# Swapping side chains on a minibinder for a rhodanese-like protein

Our target was a rhodanese-like domain-containing protein.

Target sequence: MGYAGDITPEAAWALLKENPEAVLVDVRTSAEWKWVGVPDLTELGRDVVYIEWVRSNGERNGDFLEELAAAGVTGPSQGDDRPVIFLCRSGNRSIGSAELATEAGIAPSYNVLDGFEGNLDENGHRGGVGWRAIGLPWRQS

Starting binder: QVEEFFRRIRYREEDSDFLFDIFLDFIDRGIISEIPENYSDLSASDLATIFEENGLLDEVERRLRRYRQ

The predicted pose of the binder on its target:
């Protein structure tokens, strides 16, 4: 496994609460942030870092690591050993994000299982798993 | 035709989130003007039908091929 691990939305929230320096990075597209909603870290006194992993036109974000660095996420070799938690829609895109971050020396880097909205269930319904489903704070922007 | 489209692109379940990303981009840019109430629950087949009705299947295919590279 090329990153620190997969964690549940519950574990991600606990990590953020227990580690005031931990960073949540939402790697969805800007249209998702706008139309679906976003995690709300207000009660923890923090902001979410927003960096697209892949653009809606299909192109990878070639500035992903540069955008992380601009947000202060740089890794232990530059004095930044904060846990970094990557979140997408259903937990798939954010695996690639965590792997690339780890390869670049950003550690520990985690992927959130089930993401913000989760996958469809066996009945074809979304909303049974993920950040929103378990009642973690979120808002429509 | 939606079934022919899925066969042509060799559709995989892991592509479904990207189809949704494309759909939201089309809504955000005003290319698709009708927003379904249940858009979060739309299946890949539902999305492809919407794309077909709006004449967008070729553009969706181009984006998907780029995404897979």
């Amino acid at each position: 496994m090329g990153y620190a691990g997969d964690i549940t939305p519950e574990a991600a929230w606990a990590l953020l609460k227990e580690n005031p320096e931990a960073v949540l990075v939402d790697v969805r597209t800007s249209a998702e942030w706008k139309w679906v909603g976003v995690p709300d870290l207000t009660e923890l006194g923090r902001d979410v870092v927003y960096i697209e992993w892949v653009r809606s036109n299909g192109e990878r974000n070639g500035d992903f690591l540069e955008e992380l660095a601009a947000a202060g996420v740089t890794g232990p070799s530059q004095g930044d050993d904060r846990p970094v938690i990557f979140l997408c829609r259903s937990g798939n895109r954010s695996i690639g994000s965590a792997e690339l971050a780890t390869e670049a020396g950003i550690a520990p880097s985690y992927n959130v299982l089930d993401g913000f909205e989760g996958n469809l269930d066996e009945n074809g319904h979304r909303g049974g798993v993920g950040w929103r489903a378990i009642g973690l704070p979120w808002r429509q922007s | 035709q939606v079934e022919e489209f899925f066969r042509r692109i060799r559709y995989r379940e892991e592509d479904s989130d990207f189809l949704f990303d494309i759909f939201l981009d089309f809504i955000d840019r005003g290319i698709i003007s009708e927003i379904p109430e249940n858009y979060s629950d739309l299946s890949a087949s539902d999305l492809a039908t919407i794309f077909e009705e709006n004449g967008l299947l070729d553009e969706v295919e181009r984006r998907l091929r780029r995404y897979r590279q």

Every structure and change in binding here came from computation, not measurement.

## Round 1: D25L+S40T+R66E

With the starting design as the baseline, D25L+S40T+R66E sharply lowered predicted affinity. The binder's Asp25, Ser40 and Arg66 had hydrogen-bonded to the target's Ser56, Arg126 and Asn57, respectively. No reliable pose emerged, so I could only suspect that Glu66 sat badly beside the target's Glu59.

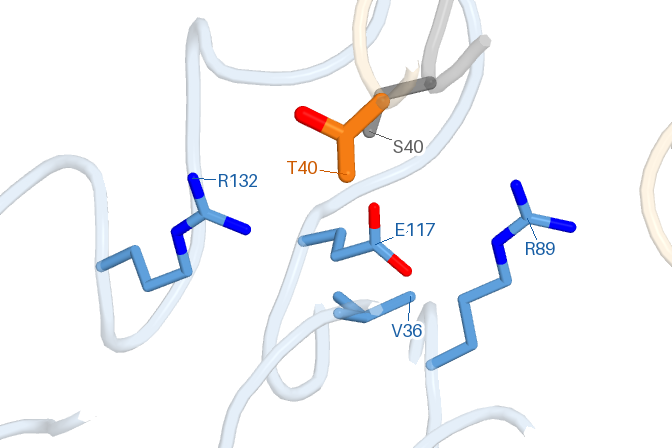
S40T near the target's Val36, Arg89 and Glu117, with the old side chain gray, the new one orange and target residues blue. In every panel, a dashed line is a polar contact in that particular model; the text goes by what most predictions agree on, which may be fewer bonds.

## Round 2: F20I+I31G+Y67R

My read on F20I+I31G+Y67R was a probable large loss in affinity. The binder's Phe20 had rested on the target's Val36 and Arg89, and its Tyr67 on Val54 and Gly58; position 31 had no steady contact. The variant couldn't be placed confidently, perhaps for want of those rings.

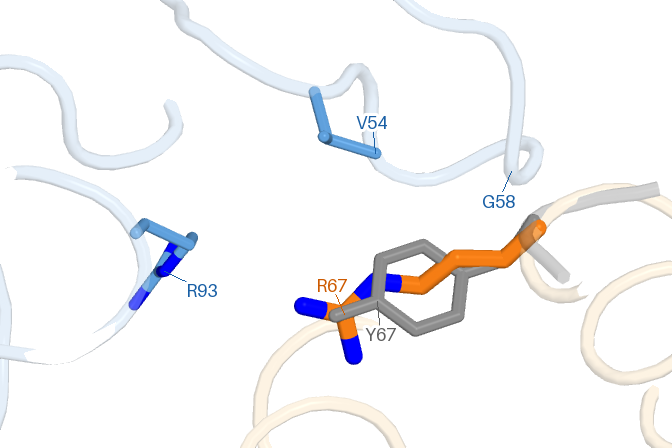
Y67R with the target's Val54, Gly58 and Arg93.

## Round 3: D28N+R63E+R66D

Predicted affinity following D28N+R63E+R66D fell far below the baseline. The binder's Asp28 had formed a salt bridge with the target's Lys34, which neutral asparagine cannot do. Both arginines, former donors to the target's backbone at Ser56 and Asn57, became acids. With the pose uncertain, I couldn't assign blame.

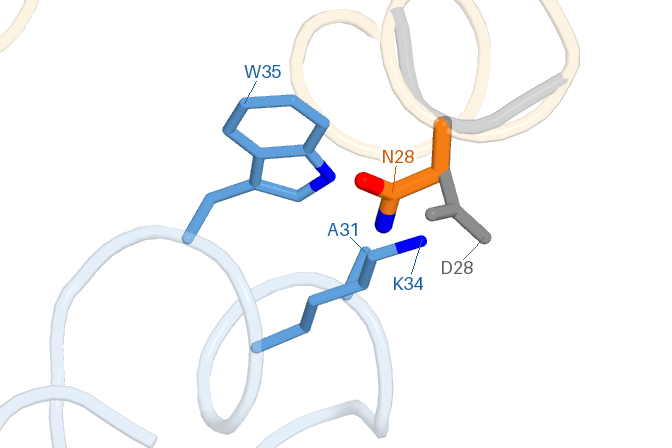
D28N, overlaid on the earlier pose, with the target's Ala31, Lys34 and Trp35.

## Round 4: L24I+D25I+Y67M

Judged against the baseline, the L24I+D25I+Y67M variant's modelled hold was much looser. The binder's Leu24 had nestled against the target's Ala31, Glu32 and Trp35. No dependable pose remained. Adjacent beta-branched residues might have strained helix 2, while methionine removed the ring beside the target's Val54.

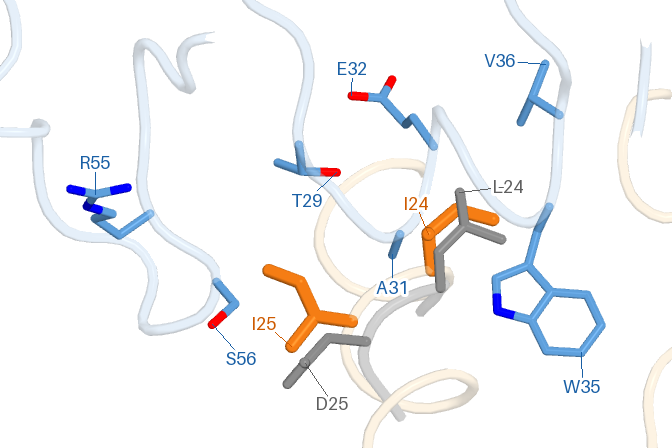
L24I and D25I with target residues including Ala31, Trp35 and Ser56.

## Round 5: S40H+R63F

S40H+R63F lowered predicted affinity steeply from the baseline. In the binder's loop, His40 lost serine's backbone hydrogen bond to the target's Arg126. On helix 4, Phe63 still touched the target's Asn57 but couldn't donate to Ser56. New contacts elsewhere apparently didn't compensate.

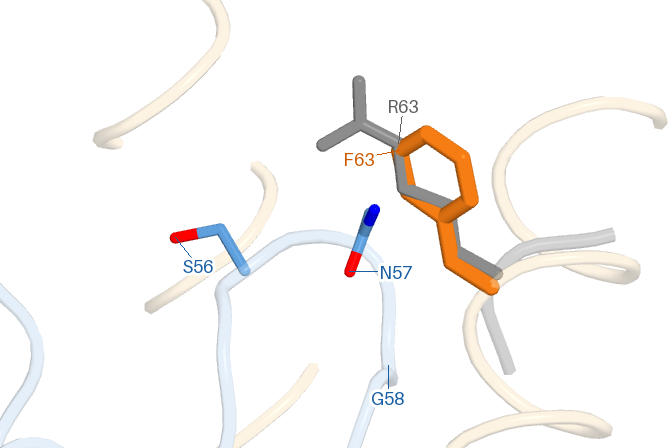
R63F with the target's Ser56, Asn57 and Gly58.

## Round 6: I22V+R63F

I read I22V+R63F as a probable loss in affinity. Binder position 22 only grazed the target's Ser56 either way, and Phe63 behaved as before. The binder's Ser40 and Asp41, though unchanged, lost their hydrogen bonds to the target's Arg126, which may have mattered.

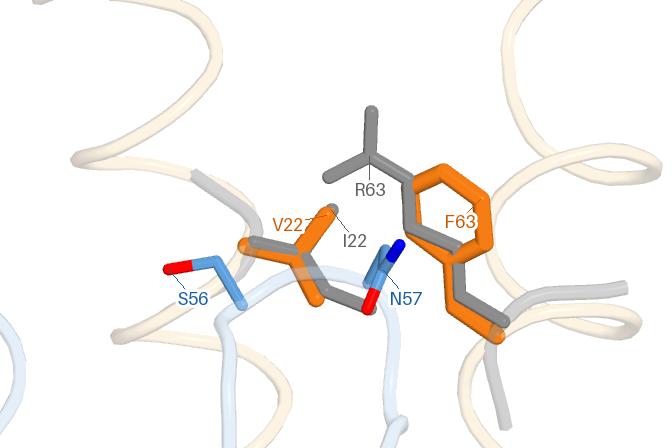
R63F and I22V with the target's Ser56 and Asn57.

## Round 7: D21S+R63F

Following D21S+R63F, predicted affinity increased. The binder's Asp21 had paired with the target's Arg93, but close to the like-charged Glu32. Serine gave up that salt bridge, removed the repulsion and made a backbone hydrogen bond with the target's Ser56. Since R63F had accompanied losses, I suspected serine helped, though it was never tested alone. This pair became the baseline.

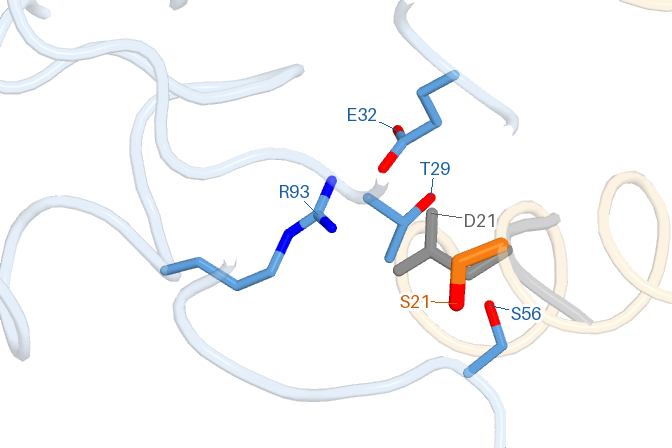
D21S with the target's Thr29, Glu32, Ser56 and Arg93.

## Round 8: Y11I+I22V+Y67F

Against that new baseline, the Y11I+I22V+Y67F variant's computed hold was firmer. Binder positions 11 and 22 remained peripheral, and Phe67 kept tyrosine's contacts with the target's Val54 and Gly58. Elsewhere, the binder's Ser21 settled against the target's Thr29, and its Asp28 against Lys34. The swapped residues' own contacts didn't explain the gain. All three swaps joined the baseline.

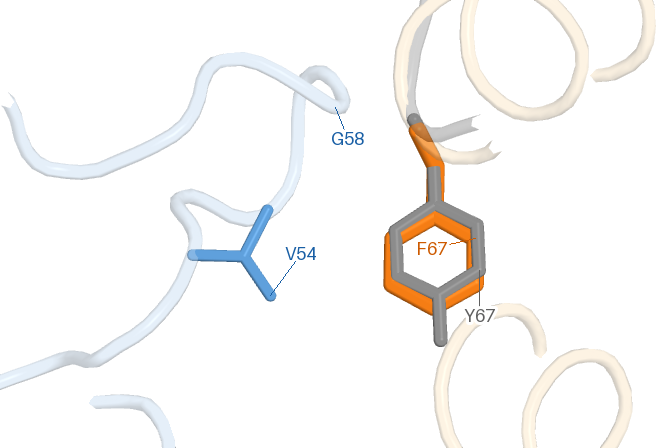
Y67F with the target's Val54 and Gly58.

## Round 9: L24A+F63R

L24A+F63R lowered predicted affinity relative to the updated baseline. The binder's Ala24 reached the target's Ala31 but no longer Glu32 or Trp35. Restoring Arg63 recovered its hydrogen bond to the target's Ser56, while the binder's Ser21 lost its own. Alanine plausibly left the patch underfilled.

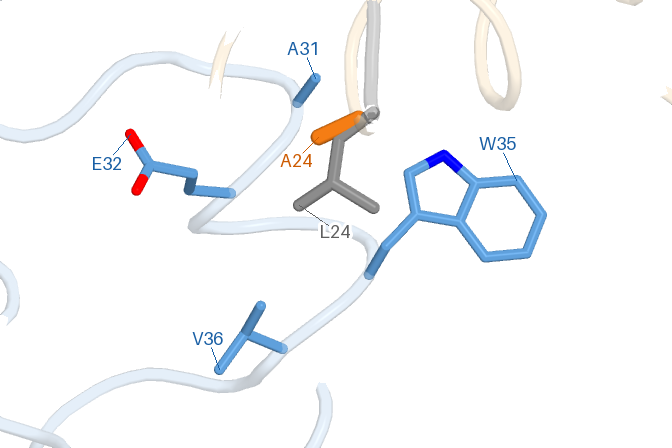
L24A with the target's Ala31, Glu32, Trp35 and Val36.

## Round 10: F20L+L24D+F67H

For F20L+L24D+F67H, my read was probably a major loss in affinity. The baseline's Phe20, Leu24 and Phe67 had all packed against the target, and the variant found no convincing pose. Aspartate seemed especially awkward, bringing negative charge toward the target's Glu32.

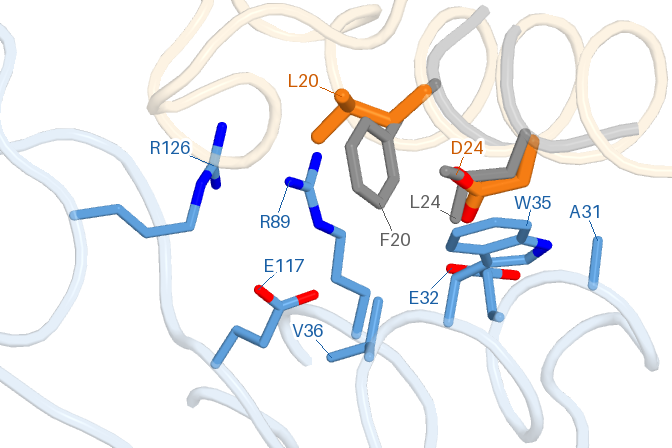
L24D and F20L, overlaid on the earlier pose, with target residues including Glu32, Trp35 and Arg89.

## Round 11: L24Q+D41E

Predicted affinity after L24Q+D41E decreased drastically, and the pose was unresolved. Glutamine made the binder's contact with the target's Trp35 patch polar, at least on paper. The binder's Asp41 had touched the target's His125 and bonded to the Arg126 backbone; glutamate may have been too long.

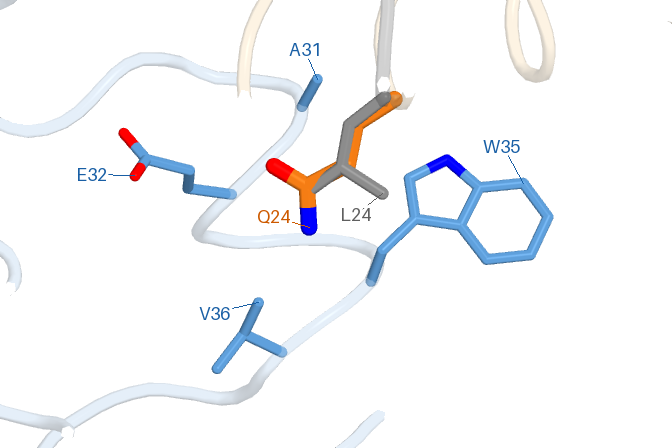
L24Q with the target's Ala31, Glu32, Trp35 and Val36.

## Round 12: D17E+S21A+D41L

The D17E+S21A+D41L variant's predicted hold was far looser than the baseline's. The binder's Glu17 traded a salt bridge with the target's Arg89 for one with Arg126. Its Ala21 lost the hydrogen bond to the target's Ser56, and Leu41 made no lasting contact. Several polar anchors seemed to slip together.

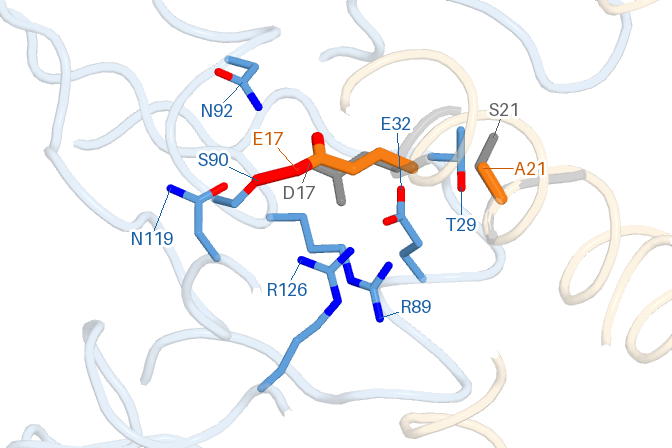
D17E and S21A with target residues including Thr29, Arg89 and Arg126.

## Round 13: E14W+I27R

E14W+I27R reduced computed affinity from the baseline. The binder's Trp14 gained packing on the target's Asn92, and its Arg27 still leaned on Trp35. But the binder's Ile35 left that tryptophan, and its Phe67 lost the backbone bond to the target's Gly58. Those distant losses possibly outweighed the new contact.

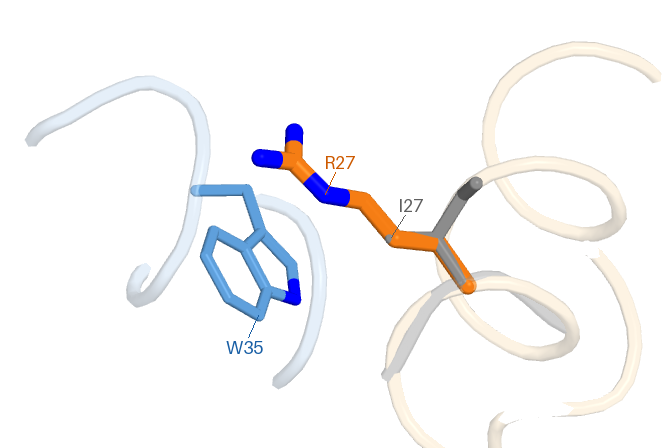
I27R with the target's Trp35.

## Round 14: E13S+L24Y+D41Q

My reading of E13S+L24Y+D41Q was a likely heavy loss in affinity. The binder's Ser13 gained a hydrogen bond to the target's Asn119, but Gln41 let go of His125 and Arg126. Tyr24 reached the target's Val36, while the binder's Phe20 lost both Val36 and Glu32, suggesting that the bigger ring crowded its neighbour.

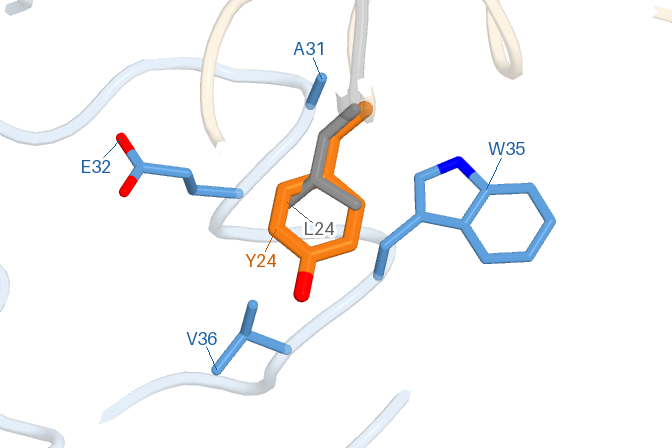
L24Y with the target's Ala31, Glu32, Trp35 and Val36.

## Round 15: S21D+V22I+F67Y

Following S21D+V22I+F67Y, predicted affinity dropped far below the baseline. These swaps restored starting residues, and no trustworthy pose survived. Returning an acid to binder position 21, near the target's Glu32, was my suspect, though the other reversions could have contributed.

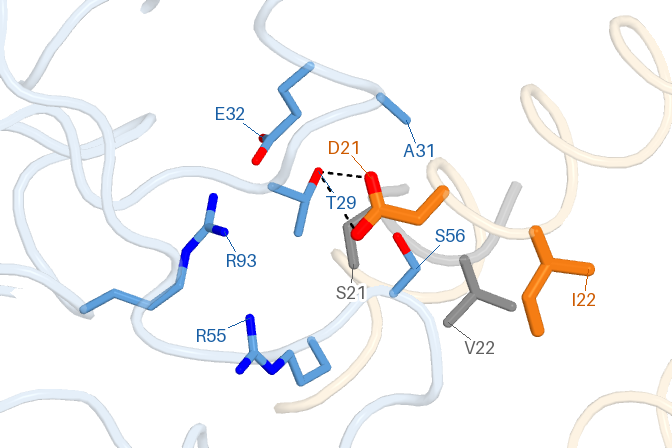
S21D and V22I with target residues including Glu32, Ser56 and Arg93.

## Round 16: F18Y+I27Y+F63Y

Judged against the baseline, the F18Y+I27Y+F63Y variant's modelled hold was neither firmer nor looser. The binder's Tyr18 added hydrogen bonds to the target's backbone at Ser56 and Gly58, while Tyr27 and Tyr63 kept packing on the target's Trp35 and Asn57. The binder's Ser21 and Ile35 lost contacts, perhaps cancelling any benefit. The baseline stayed.

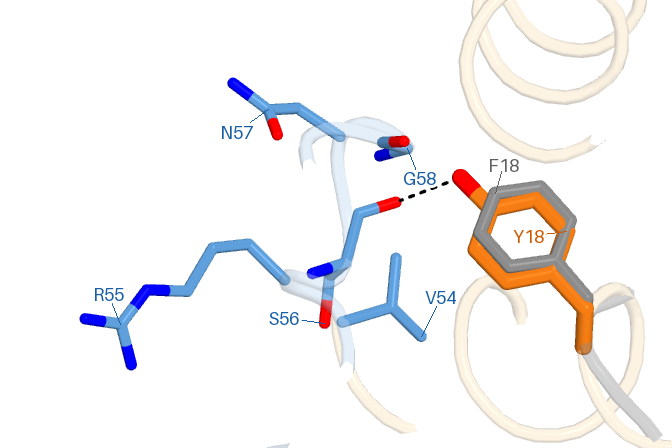
F18Y with the target's Val54 through Gly58.

## What the target wanted

The best design came from round 8. It carried Y11I+D21S+I22V+R63F+Y67F and was predicted to bind far better than the start, with a confidently modelled interface.

Final binder: QVEEFFRRIRIREEDSDFLFSVFLDFIDRGIISEIPENYSDLSASDLATIFEENGLLDEVERFLRRFRQ

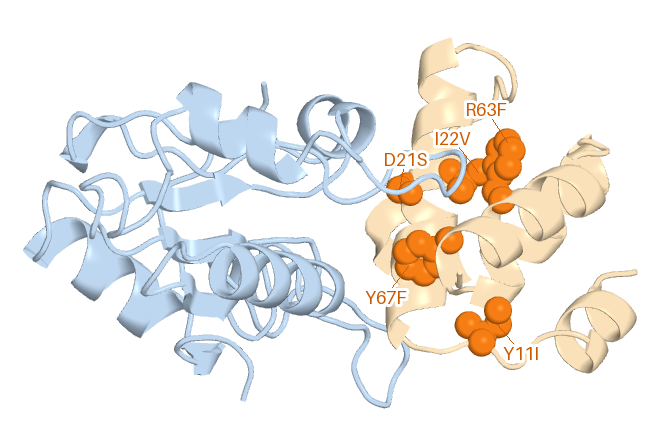
The final complex, with the target pale blue, the binder pale orange and side chains that differ from the start as orange spheres.

Since swaps always came in groups, my lessons were inferences. The predictions favored a nonpolar core on the binder's helix 2: Phe20 against the target's Val36 and Arg89, and Leu24 and Ile27 against Trp35. Every variant that replaced Leu24 fared worse, whether the newcomer was smaller, larger, beta-branched or polar.

Around that core, they favored short acids: the binder's Asp17 by the target's Arg89, Asp28 by Lys34, and Asp41 at the Arg126 backbone, alongside the binder's Ser40. Near the target's Glu32, they preferred small, neutral serine at binder position 21.

Along the target's loop from Val54 to Glu59, they favored rings at binder positions 18, 63 and 67, with Arg66 retained. The things to avoid, by these predictions, were acids facing the target's Glu32 or Glu59, disturbing the binder's Ser40 and Asp41, and assuming that an extra contact meant a better design.